# Designing a minibinder for a Mor domain protein

The target is a bacterial protein containing a Mor transcription activator domain. The site is a mostly helical surface, formed by the start of the chain and a stretch near its middle.

Target sequence: MKDDENILDRLSENPSLKSIALLVGEASAKQLSVDFGGVPIYIPQNPGKQSPLSISVGLDNAQKIAQIYGGMEFTVPLKIGKREKIKQLNEIGKSASEIAREVGCSISHVHRVRAELVDERQIPLF

Starting binder, a 65-residue design with three helices: SAEVRRFERRLRELLRQIRKAKREGNPEELRYLMSELERFIKDASNNPGLWEVLVSVIKAYRRRQ

A model of the two together, with the target as the first chain:
Amino acid sequence: MKDDENILDRLSENPSLKSIALLVGEASAKQLSVDFGGVPIYIPQNPGKQSPLSISVGLDNAQKIAQIYGGMEFTVPLKIGKREKIKQLNEIGKSASEIAREVGCSISHVHRVRAELVDERQIPLF
Amino acid sequence: SAEVRRFERRLRELLRQIRKAKREGNPEELRYLMSELERFIKDASNNPGLWEVLVSVIKAYRRRQ
Repeated sequence: MKDDENILDRLSENPSLKSIALLVGEASAKQLSVDFGGVPIYIPQNPGKQSPLSISVGLDNAQKIAQIYGGMEFTVPLKIGKREKIKQLNEIGKSASEIAREVGCSISHVHRVRAELVDERQIPLF
Repeated sequence: SAEVRRFERRLRELLRQIRKAKREGNPEELRYLMSELERFIKDASNNPGLWEVLVSVIKAYRRRQ
């Protein structure tokens, strides 16, 4: 029954970054991890434009997520959210020390993440 | 519509194929089939009728667990 569990992880029982990325794409799942890393995310049954979920991923994507996961909640691991925030700040040209301060991590950690970004074969964490 | 019925039929067949590949211990086929599922979801994302079918099929699959 491991086959059914894999499908459940991706689509059916509980929301996860993997299942959300499958439903609405990796870009939206990454933004969600930046906005809510380490904090429980409640998924409204019928999200409106002002819902924190809708502000993070857009109303259309929030409604799609809610059709599967409405009334549930989940927590994104803090490290995944921090890693994604480092990537976003790096893309807009922030220095390693600026990134470390904004994210709340060491400068050494920022350098490690930057080194991973240069590797074109890096596999997404989720 | 004929498009919606075809999409549903193909999606249900894809889910059957995923189960078979997992039961038979074929991880390479599973990886291929999961990428196909991702394509189905992307195809449905801009078509409300297909998306509704996708949601219905996923929920039915959830209930059988």

All structures and binding outcomes here are computed, and none comes from an experiment. Every substitution is in the binder, and each variant is built on and compared with the incumbent, the best design so far.

## The second and third helices

Weaker or stronger: the binder with asparagine in place of Arg62 and phenylalanine in place of Gln65? Weaker, by prediction. Arg62 hydrogen-bonds to the backbone of target Ser12 and Ile68, while Gln65 has no lasting contact. The variant cannot be placed reliably on the target. Asparagine may be too short to bridge those sites, though either substitution could be responsible.

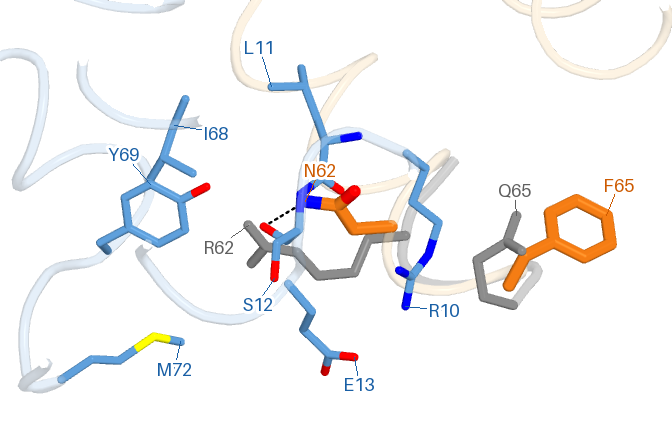
Asparagine replaces Arg62 and phenylalanine replaces Gln65, with old side chains gray, new ones orange and target residues, including Ser12 and Ile68, blue. Here and below, any dashes link polar atoms that lie close in one sampled model; the text follows the consensus of the predictions, so the two can differ.

Would aspartate in place of Ser45 and alanine in place of Ile58 hurt how this binder sticks? Yes, it is predicted to hurt badly. Ser45's backbone hydrogen-bonds to target Lys64, and Ile58 rests against target Leu11 and Ile68. No dependable binding arrangement emerges. Alanine could leave a hydrophobic gap, but the new charge may also contribute.

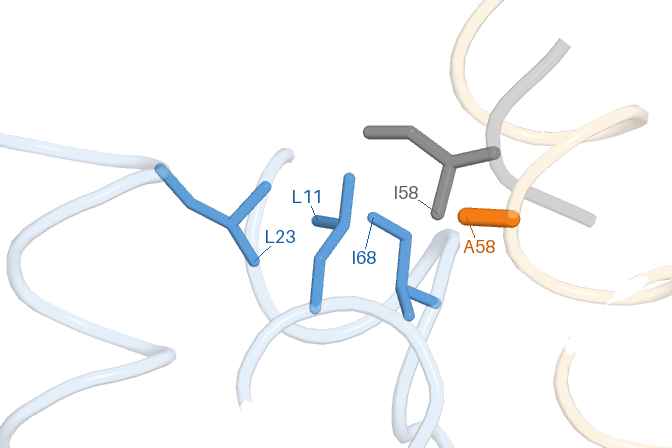
Alanine replaces Ile58 beside target Leu11, Leu23 and Ile68.

Is glutamine in place of Asn46 favourable or unfavourable for binding? Favourable, as modelled, and this variant becomes the incumbent. Neither amide holds a steady contact with the target. Elsewhere, binder Leu37 gains packing against target Leu8, while binder Ile41 leaves target Leu23. Glutamine generally suits helices better, so the benefit may be indirect.

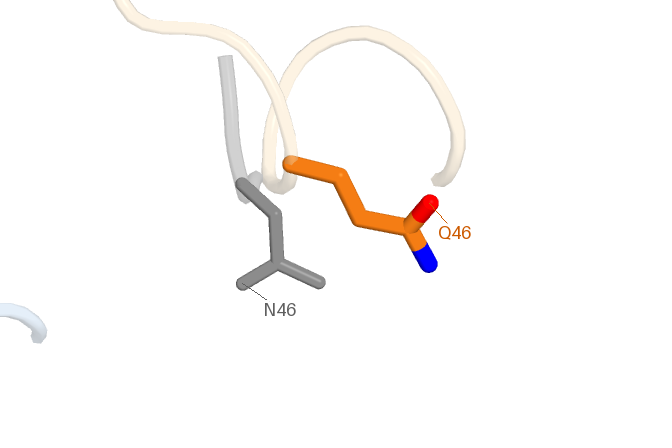
Glutamine replaces Asn46, with no target residue near enough to draw.

Weaker or stronger: the binder with glutamine in place of Trp51? Much weaker, the prediction says. Tryptophan lies against target Leu23 and Lys64 and hydrogen-bonds to target Gln67. With glutamine, the binder's placement becomes uncertain. An amide can form hydrogen bonds too, so the broad aromatic surface is probably what is missed.

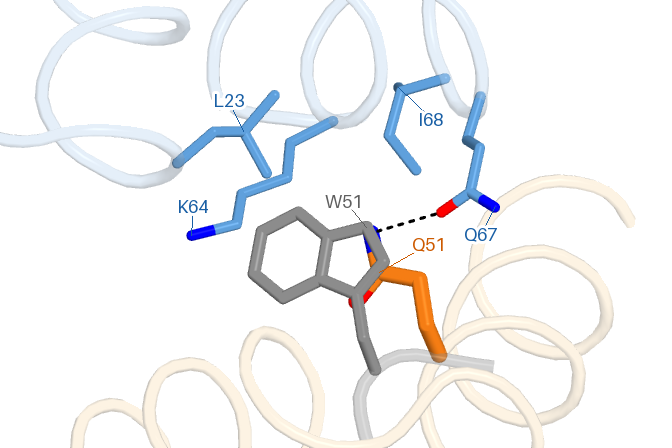
Glutamine replaces Trp51 among target Leu23, Lys64, Gln67 and Ile68.

Would valine in place of Ile58 and alanine in place of Arg62 hurt binding? Yes, a large loss is expected. Ile58 touches target Leu11, Ser12 and Ile68, and Arg62 bonds to the backbone of the latter two. Shortening both leaves no convincing complex, and this variant alone cannot divide the blame.

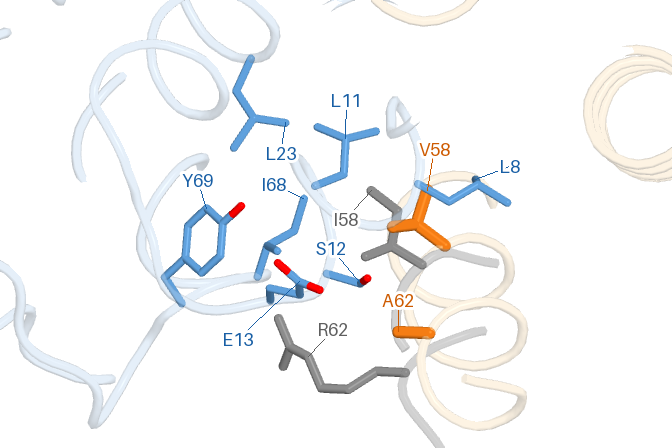
Valine replaces Ile58 and alanine replaces Arg62 near target Leu11, Ser12 and Ile68.

Is threonine in place of Arg62 favourable or unfavourable? Strongly unfavourable, by prediction. This substitution alone leaves the binder without a reliable position. A short hydroxyl-bearing side chain presumably cannot stand in for arginine, whose long arm carries several hydrogen-bond donors to the backbone of target Ser12 and Ile68.

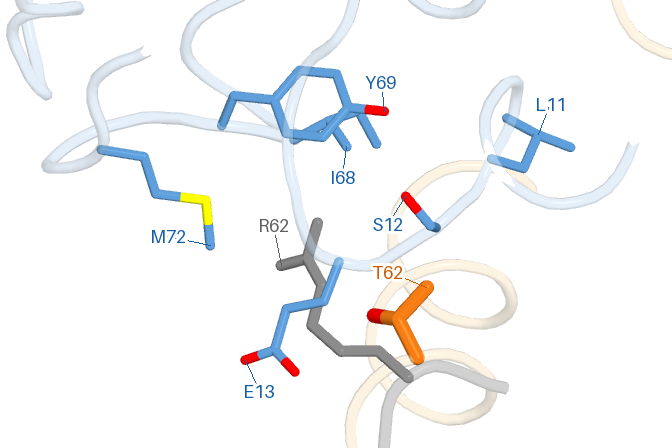
Threonine replaces Arg62 near target Ser12, Ile68 and Met72.

Weaker or stronger: the binder with leucine in place of Met34 and tyrosine in place of Val55? Far weaker, as computed. Met34 lies along target Glu5, Asn6 and Ile7, and Val55 meets target Gln67 and Ile68. The variant has no clear binding mode. Tyrosine's ring may crowd the interface, although leucine's effect is not separated out.

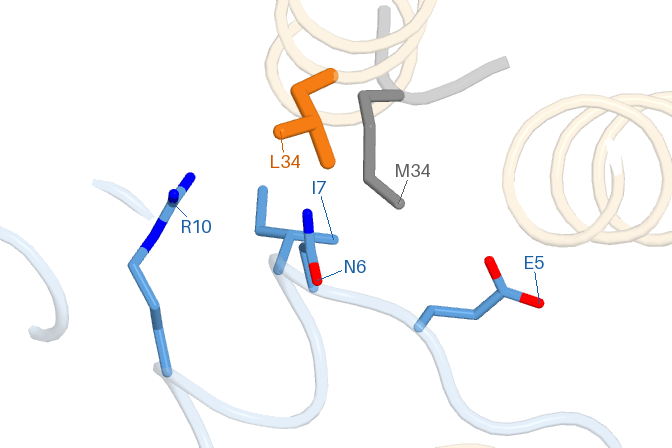
Leucine replaces Met34 beside target Glu5, Asn6 and Ile7.

Would threonine in place of Ser45 and serine in place of Val55 hurt binding? Yes, it is predicted to hurt considerably. Thr45 keeps the backbone bond to target Lys64. Ser55 still touches target Gln67 but loses Ile68, while binder Arg62 picks up target Met72. A hydroxyl may suit that nonpolar isoleucine poorly, but threonine could share the cost.

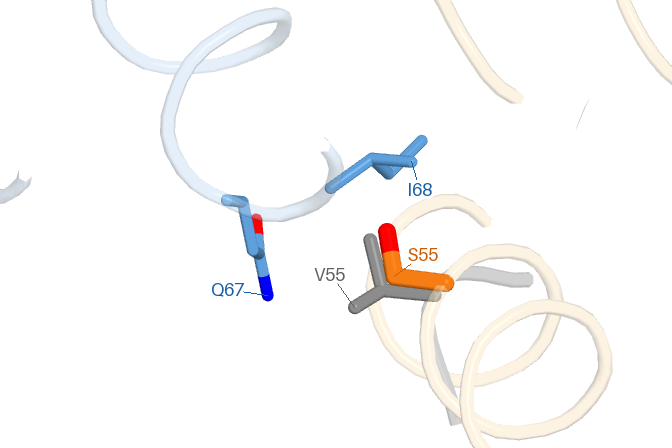
Serine replaces Val55 beside target Gln67 and Ile68.

Is glutamine in place of Ser45 favourable or unfavourable? Favourable, the prediction says, and it joins Gln46 in the new incumbent. The backbone bond to target Lys64 survives. The longer side chain also packs against target Leu23 and hydrogen-bonds to its backbone, so reach combined with a polar tip probably explains the gain.

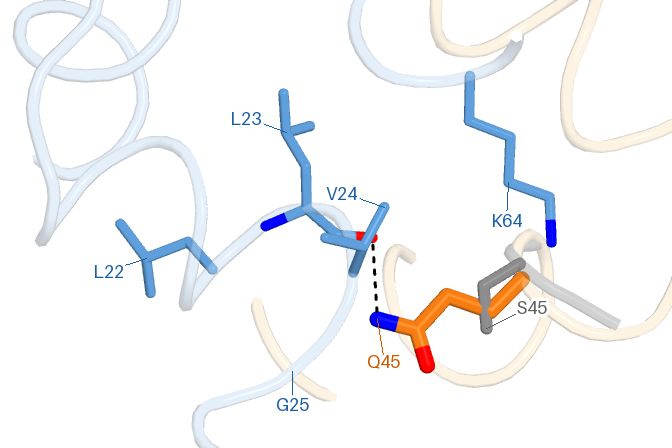
Glutamine replaces Ser45 near target Leu22, Leu23 and Lys64.

Weaker or stronger: the binder with valine in place of Ile58? Much weaker, as modelled. Valine touches the same target residues, Leu11, Ser12 and Ile68, though binder Glu38 loses contact with target Leu22. The contacts hardly explain so large a drop. Being one carbon smaller, valine may fill the space less snugly.

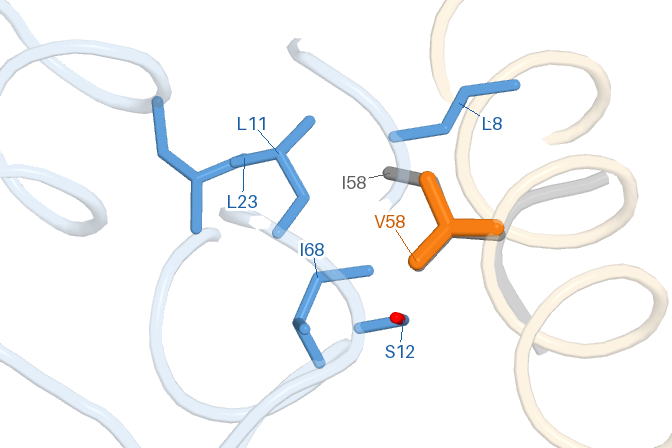
Valine replaces Ile58 among target Leu11, Ser12 and Ile68.

## The side facing the start of the target chain

Would phenylalanine in place of Leu37 hurt binding? Yes, a severe loss is predicted. Leucine nestles against target Ile7 and Leu8, whereas the variant finds no trustworthy fit. Both side chains are hydrophobic, which suggests that the rigid ring has the wrong size or shape for this spot.

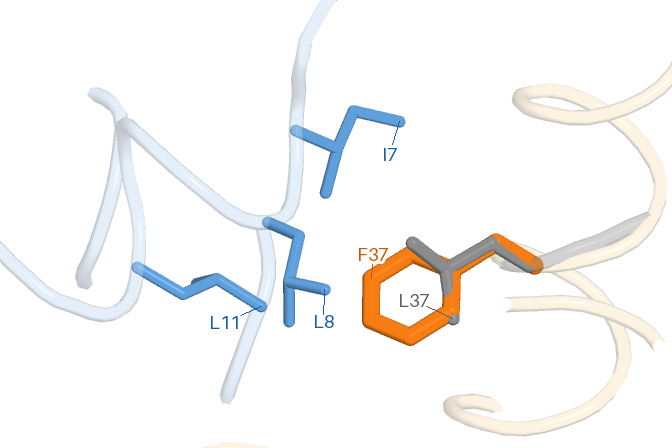
Phenylalanine replaces Leu37 near target Ile7, Leu8 and Leu11, with the variant laid onto the earlier design's pose.

Are valine in place of Tyr32 and serine in place of Met34 favourable or unfavourable? Neither; the pair looks neutral in the prediction, and the incumbent stays. Position 32 makes no persistent contact with either side chain. Ser34 retains target Ile7 but gives up Glu5 and Asn6, suggesting that methionine's extra reach adds little.

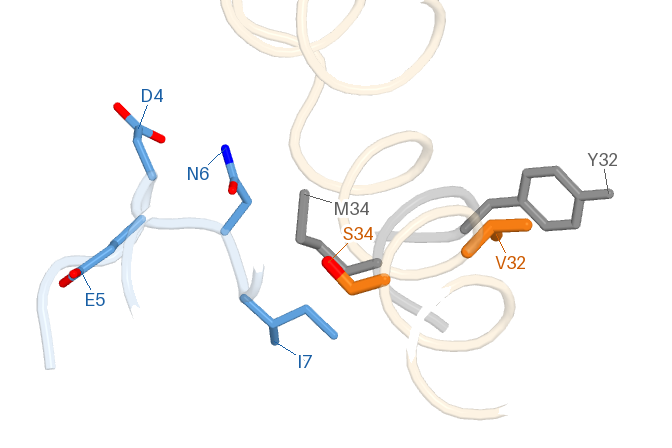
Valine replaces Tyr32 and serine replaces Met34, with target Glu5, Asn6 and Ile7 shown.

## Charged and neighbouring positions across the interface

Weaker or stronger: the binder with asparagine in place of Lys22 and lysine in place of Arg62? Weaker, as computed. Asn22 loses the salt bridge to target Asp9. Lys62 still bonds to the backbone of target Ile68 and touches Ser12, but drops the hydrogen bond to Ser12 and the packing on Ile68. Binder Lys59 also loses its backbone partner, target Gln67. Either substitution could account for the decline.

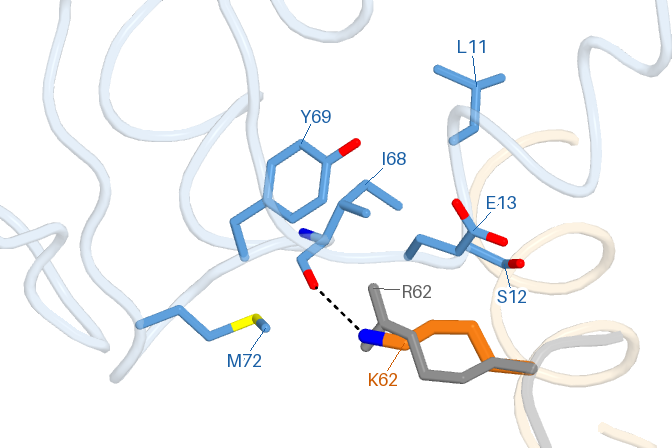
Lysine replaces Arg62 near target Ser12, Ile68 and Met72.

Would glutamate in place of Lys42 hurt binding? Yes, it is expected to hurt greatly. Lys42 has no stable target contact, yet the variant cannot be positioned with confidence. Contacts do not explain this, though reversing the charge might disturb the binder's own helix or its electrostatic match with the target.

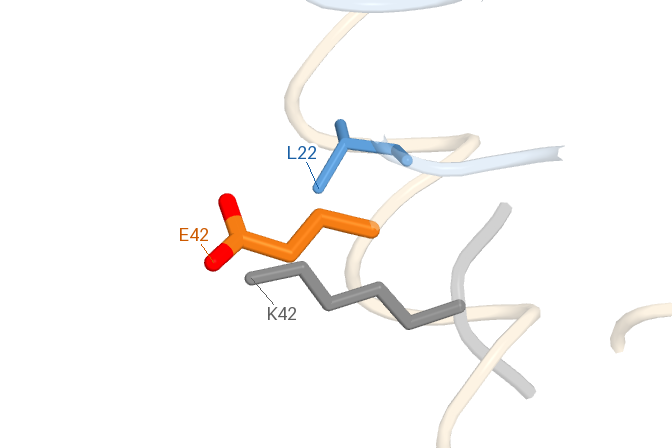
Glutamate replaces Lys42 near target Leu22.

Is histidine in place of Lys22 favourable or unfavourable? Very unfavourable, by prediction. The salt bridge to target Asp9 gives way to packing against target Asn6. Binder Ile41 gains target Leu22 and Leu23, while binder Leu37 loses target Ile7. Histidine is shorter and mostly uncharged, so the missing ion pair is a likely cause.

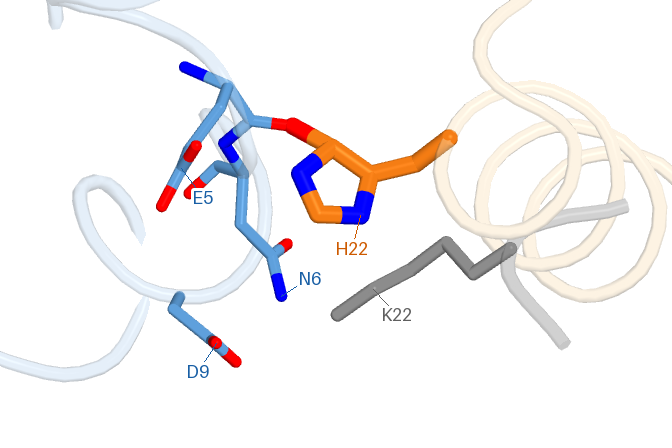
Histidine replaces Lys22 near target Asn6 and Asp9.

Weaker or stronger: the binder with isoleucine in place of Glu38 and alanine in place of Val55? Stronger, as modelled, and both are carried forward. Ile38 keeps target Ile7 but lets go of Leu22, while Ala55 retains target Gln67 and Ile68. Binder Trp51 moves its hydrogen bond from Gln67 to the backbone of target Lys64. Binder Ile18 gains target Leu8, and binder Lys59 gains packing on Ile68. A nonpolar partner for Ile7 and a closer fit at position 55 are both plausible, but neither substitution is tested alone.

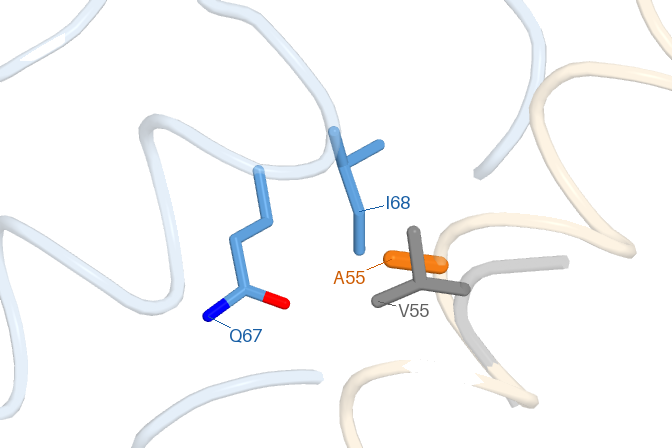
Alanine replaces Val55 beside target Gln67 and Ile68.

## The whole interface

The best design overall carries Ile38, Gln45, Gln46 and Ala55. It is predicted to bind far better than the starting design, with a confidently modelled interface.

Final sequence: SAEVRRFERRLRELLRQIRKAKREGNPEELRYLMSELIRFIKDAQQNPGLWEVLASVIKAYRRRQ

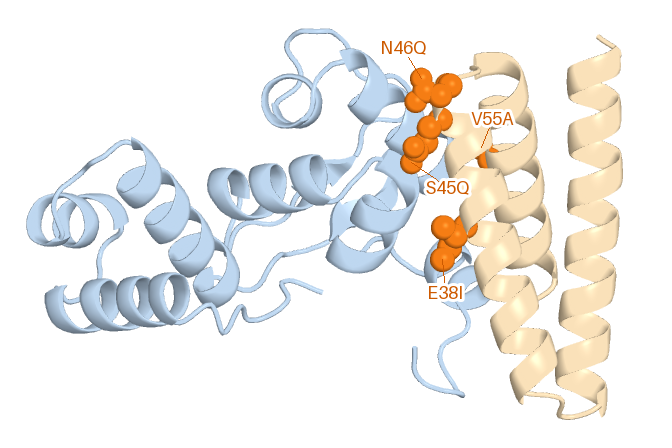
The final complex shows the target in pale blue and the binder in pale orange, with side chains that differ from the start as orange spheres.

What does this target want from a binder? The predictions favour closely fitted hydrophobic packing, flanked by long polar side chains. Binder Trp51 supplies an aromatic surface for target Leu23 and Lys64, binder Ile58 fits against target Leu11 and Ile68, and binder Leu37 covers target Ile7 and Leu8. Nonpolar Ile38 and small Ala55 are favoured as a pair.

Among polar binder residues, the predictions favour Arg62 for the backbone of target Ser12 and Ile68, Gln45 for the backbone of target Leu23, and positively charged Lys22 for target Asp9. Gln46 seems to help indirectly, while positions 32 and 34 appear to allow some freedom.

The predicted changes to avoid are shrinking Trp51, Ile58 or Arg62, putting an aromatic ring at position 37, removing the charge of Lys22 and reversing that of Lys42. Tyrosine and serine at position 55 are also suspect, though each appears only alongside another substitution.